Mutations in a nanobody against 5-hydroxyisourate hydrolase

How does a binder match a surface that is part oily, part polar and part charged? This site on 5-hydroxyisourate hydrolase mixes all of these across strands and loops, and any polar group that a binder covers must give up some of its contact with water.

Target: MNDLRSPITTHVLDTALGCPAAGVPVTLYSVSGVDLDAGEPTWELLGKGTTNADGRVTDLIKPGSLSAGVHRIRFDTAVYFEQVETPEFFYPWAEIVFLVSETSAHYHVPLLLNPFGYSTYRGS

Starting nanobody: EVQLVESGGRLVRTGGSLRLSCAASGDVDKIVLMGWFRQAPGKEREVVAEIFPIGYRAWHADFVKGRFTISRDNAKNTVYLQMNSLKPEDTAVYYCAAVTLTPFNQPSEHWGQGTQVTVSS

The structures and binding changes described here are computed, not observed in experiments. Residues are numbered sequentially along each chain, without an antibody scheme. Each candidate is one nanobody mutation made on the baseline, the best design so far.

1. What does P to A at position 107 do? This CDR3 proline rests against target L112, S119 and Y121. Prediction: The candidate ranks far higher and becomes the baseline. A107 keeps the L112 and Y121 contacts, and binder V47 now meets target R56. A smaller, less constrained residue may let the nanobody settle better.

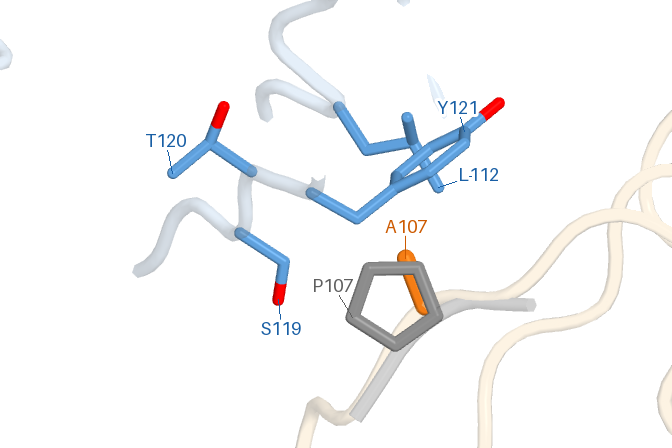
P to A at position 107 (old side chain gray, new orange), with target L112, S119, T120 and Y121 in blue. Each close-up shows one of several predicted models, with close polar atoms joined by dashes; some don't hold up in repeat predictions, and the text doesn't count them.

2. How does V to I at position 99 fare, where the CDR3 valine grazes target L13, L112 and Y121? Prediction: The ranking is essentially unchanged, so valine stays. Isoleucine brushes the same residues, apparently gaining little from its extra carbon.

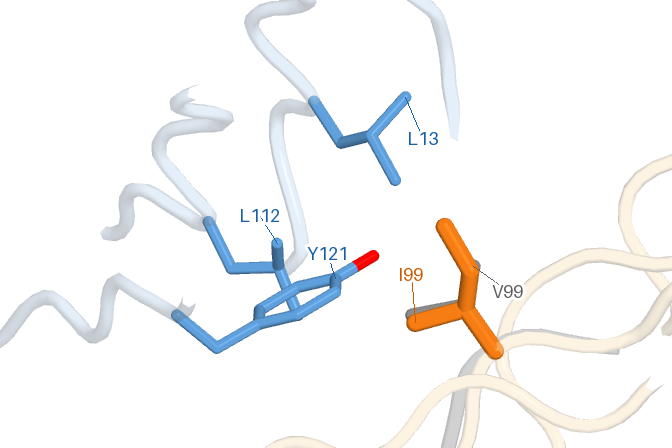
V to I at position 99, near target L13, L112 and Y121.

3. What follows from G to N at position 55, a CDR2 residue with no lasting target contact? Prediction: The mutation is computed to be highly favorable and joins the baseline. N55 hydrogen-bonds to the backbone of target L17 and G18, probably anchoring CDR2. Elsewhere, binder W111 gains a hydrogen bond to target S124.

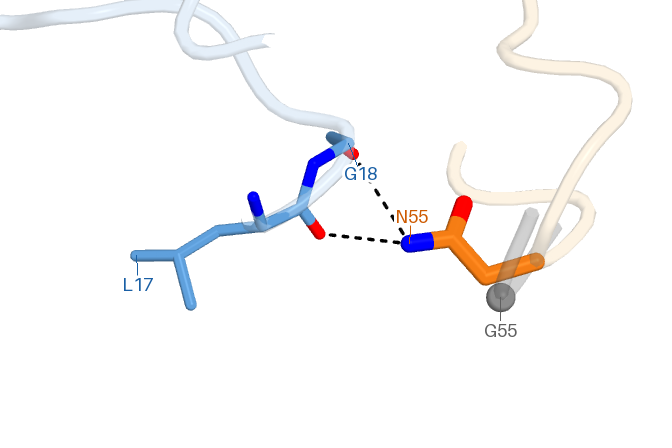
G to N at position 55, beside target L17 and G18.

4. In CDR2, F52 lies against target L13, G18, C19 and P20. What happens with F to L at position 52? Prediction: This candidate ranks far lower. It has no reliable modelled placement, but a plausible explanation is that leucine, though hydrophobic, cannot replace the broad face of the ring.

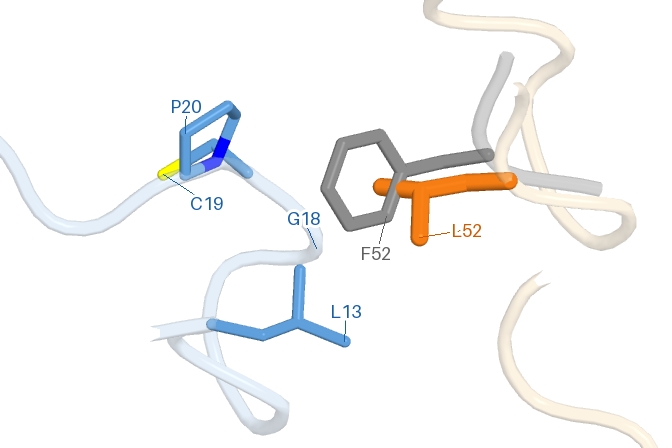
F to L at position 52, with target L13, G18, C19 and P20.

5. And F to Q at position 52, on that same target patch? Prediction: Glutamine is predicted to impair binding severely. Its contacts are uncertain; a flexible amide is presumably a poor partner for this largely nonpolar surface.

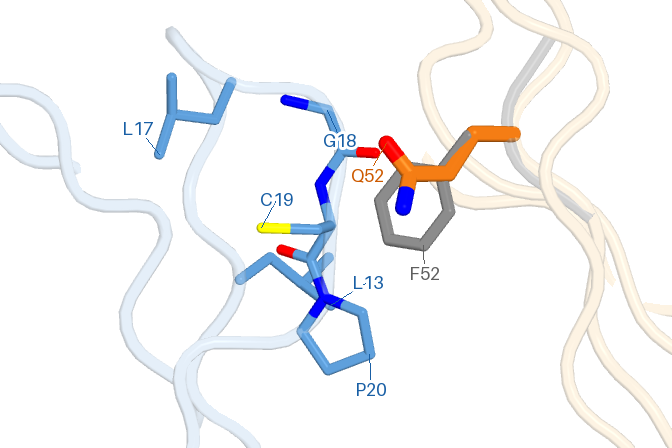
F to Q at position 52, overlaid on the baseline pose by target L13, L17, G18, C19 and P20.

6. Does I to L at position 54 matter, given that this CDR2 residue only skims target G18? Prediction: The effect is about neutral, and isoleucine is retained. Leucine lightly touches target A16, L17 and G18, which suggests that neither isomer buries much surface.

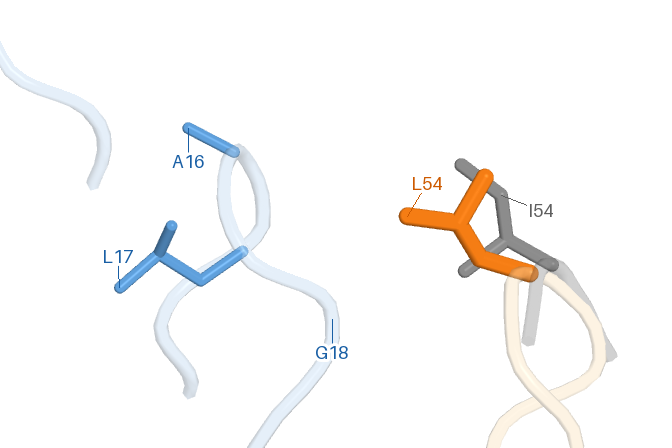
I to L at position 54, near target A16, L17 and G18.

7. What comes of N to K at position 55, where asparagine hydrogen-bonds to the backbone of target L17 and G18? Prediction: The mutation is computed to be strongly unfavorable. Lysine leans on both residues without those bonds, and the bond from binder W111 to target S124 also disappears. Contact alone seems a poor substitute for a well-placed amide.

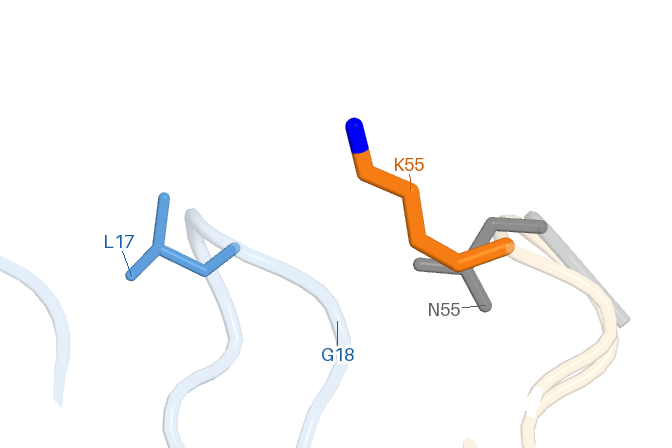
N to K at position 55, beside target L17 and G18.

8. How does F to E at position 52 rank, replacing the ring that covers target L13, G18, C19 and P20? Prediction: It ranks far below the baseline, with no dependable binding geometry. Burying a carboxylate against this patch would likely be costly.

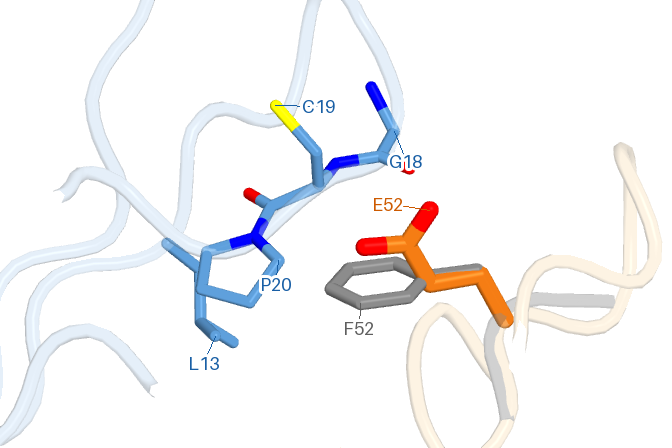
F to E at position 52, overlaid on the baseline pose by target L13, G18, C19 and P20.

9. In CDR1, L33 packs against target L13. What is the effect of L to R at position 33? Prediction: Arginine is predicted to impair binding greatly. The arrangement of the complex is unclear, but a long, charged side chain probably spoils a hydrophobic leucine pairing.

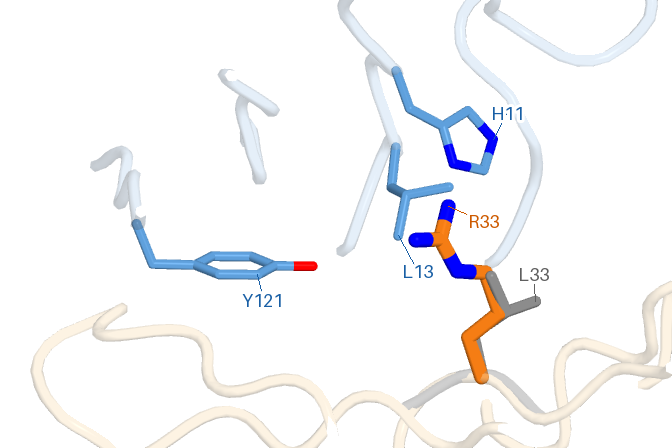
L to R at position 33, placed on the baseline pose near target H11, L13 and Y121.

10. What about A to W at position 107, where the baseline alanine touches target Y121? Prediction: The candidate ranks much lower and cannot be placed with confidence. The indole may simply need more room than is available.

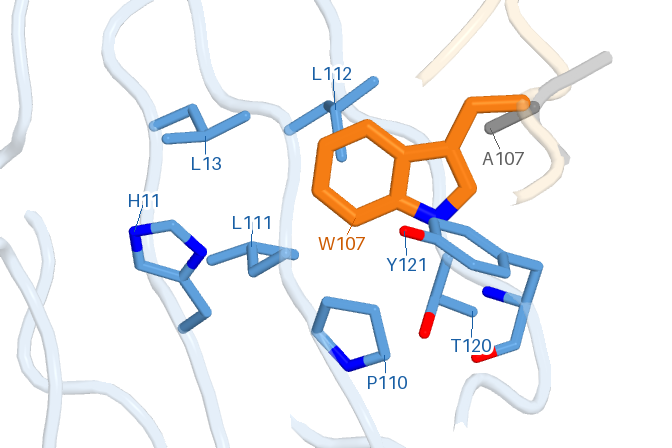
A to W at position 107, placed on the baseline pose among target residues including H11, L13, L112 and Y121.

11. What results from N to L at position 55, replacing the amide bonded to the backbone of target L17 and G18? Prediction: Leucine is computed to be very unfavorable. It contacts both residues but makes neither hydrogen bond. Binder E44 also loses its packing against target R5, and binder W111 its bond to target S124. Since leucine is close to asparagine in size, hydrogen bonding is the likely difference.

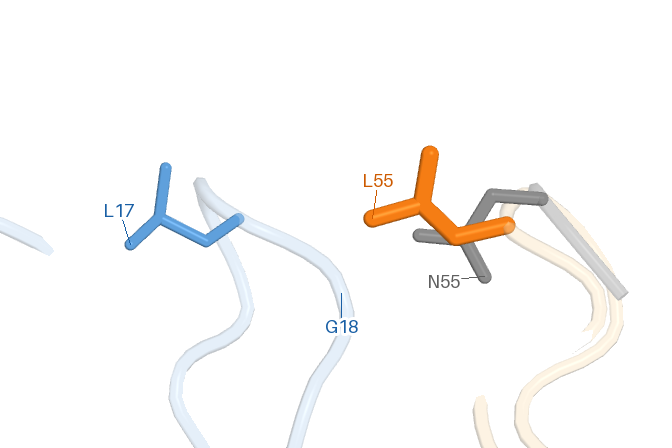
N to L at position 55, beside target L17 and G18.

12. How does S to Y at position 108 turn out, where the CDR3 serine just reaches target Y121? Prediction: Tyrosine ranks far lower, and its placement is uncertain. The faint original contact does not explain this, though a bulky ring might disturb the loop.

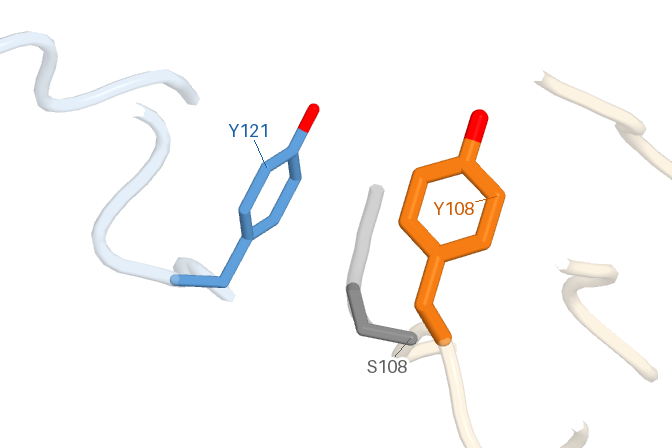
S to Y at position 108, near target Y121.

13. What does A to L at position 107 do, again next to target Y121? Prediction: The mutation is predicted to impair binding sharply, and no trustworthy geometry emerges. With proline, tryptophan and leucine all below alanine, limited space is the simplest inference.

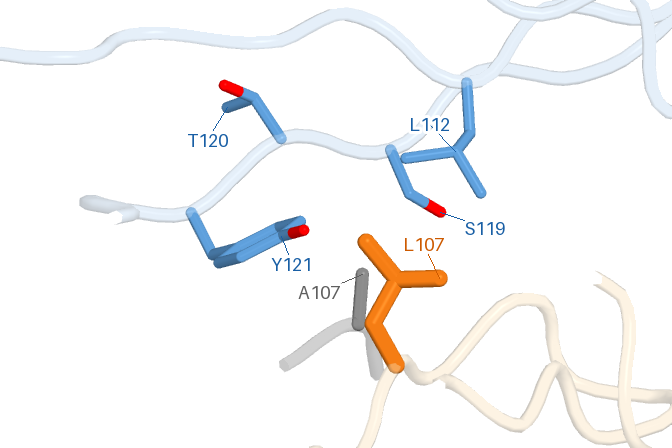
A to L at position 107, with target L112, S119, T120 and Y121.

14. In the current baseline, binder V99 sits against target L112. What follows from V to Y at position 99? Prediction: This is computed to be highly unfavorable. Tyrosine only grazes target H11, L13, R56, H108 and Y121, and binder W111 trades its hydrogen bond to target S124 for simple contact. Isoleucine is tolerated here, so the ring may exceed the space and shift the interface.

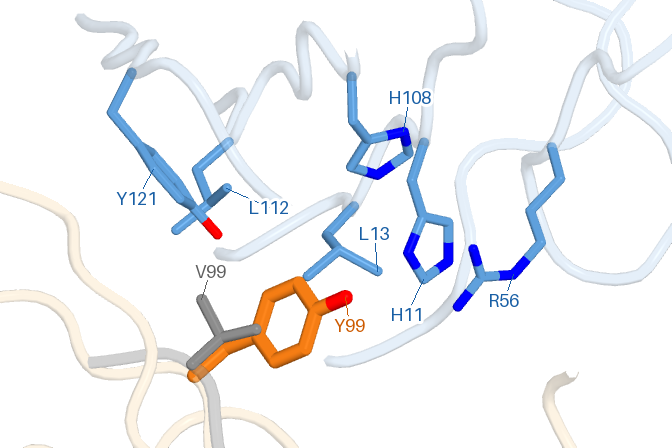
V to Y at position 99, among target H11, L13, R56, H108, L112 and Y121.

15. How does R to Y at position 57 compare, where the CDR2 arginine lies on target C19? Prediction: The two rank about level, and arginine remains. Tyrosine touches both C19 and P20 of the target, so the positive charge appears dispensable and the added contact of little net value.

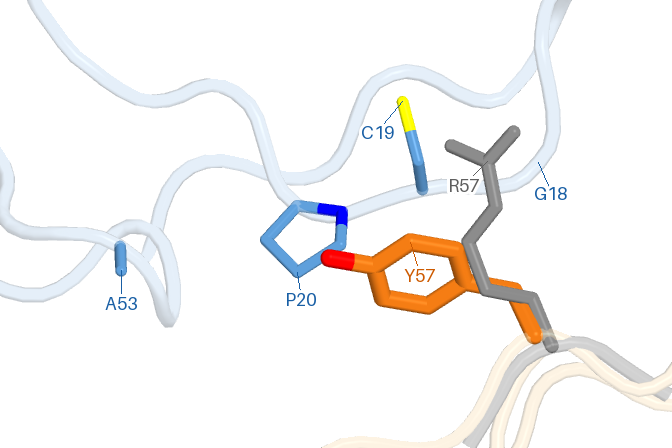
R to Y at position 57, near target G18, C19, P20 and A53.

16. In CDR2, E50 forms a salt bridge with target R56 but also lies near the negatively charged target D54. What does E to R at position 50 bring? Prediction: The candidate ranks far lower. Its contacts cannot be assigned reliably, but replacing the salt bridge with repulsion probably outweighs any attraction to D54.

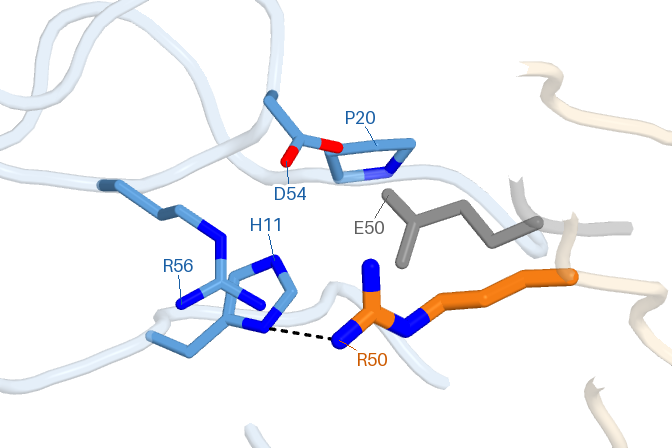
E to R at position 50, with target H11, P20, D54 and R56.

17. What is the effect of K to S at position 30, a CDR1 residue without steady target contact? Prediction: Serine is predicted to improve binding and enters the baseline. It makes no persistent contact either, so the interface contacts do not explain the gain.

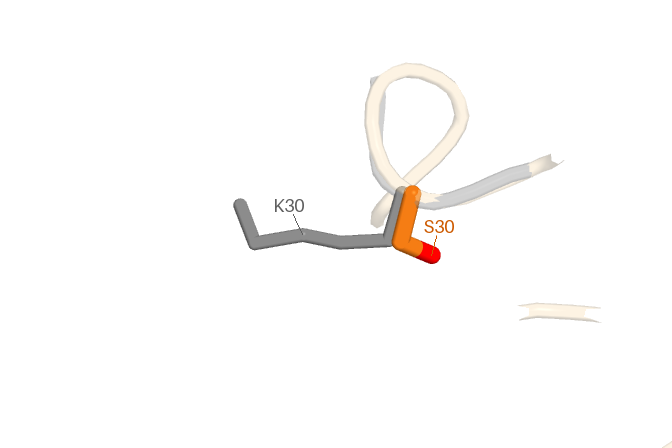
K to S at position 30, with no target residue close enough to draw.

The best design is candidate 17, which ranks far above the start. It combines K to S at position 30, G to N at position 55 and P to A at position 107, and its interface is modelled with confidence.

Final nanobody: EVQLVESGGRLVRTGGSLRLSCAASGDVDSIVLMGWFRQAPGKEREVVAEIFPINYRAWHADFVKGRFTISRDNAKNTVYLQMNSLKPEDTAVYYCAAVTLTPFNQASEHWGQGTQVTVSS

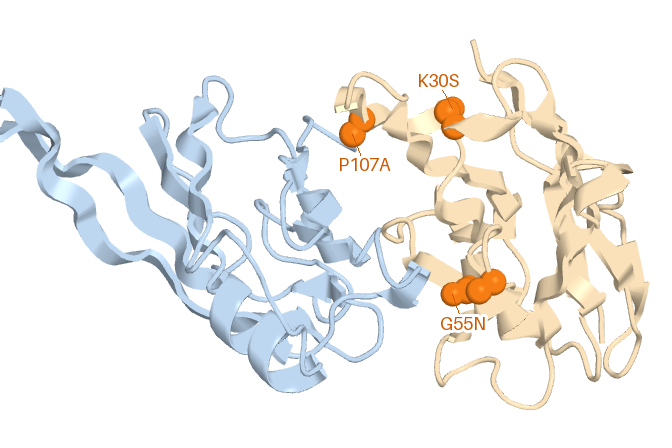
The final complex, with the target pale blue, the nanobody pale orange and the mutated side chains as orange spheres.

What does this target want from a binder? The predictions favor hydrophobic cover for target L13 and its neighbors, supplied by leucine at binder position 33 and a phenylalanine ring at 52. They also favor specific polar partners: asparagine at 55 for the backbone of target L17 and G18, and glutamate at 50 for target R56. Near target L112 and Y121, they favor compact side chains, with alanine at 107 and valine or isoleucine at 99. Serine is preferred to tyrosine at 108 and to lysine at 30, for less evident reasons.

In the final model, binder N105 also hydrogen-bonds to target Y118 and S119, binder E109 to target Y121 and S124, and binder W111 to target S124, while binder K43 forms a salt bridge with target D3. No candidate tests these binder positions directly.

Binder positions 54 and 57 tolerate the replacements tried. The predictions argue against large side chains at 99, 107 and 108, charge at 33 or 52, charge reversal at 50, and loss of the ring at 52 or the amide at 55.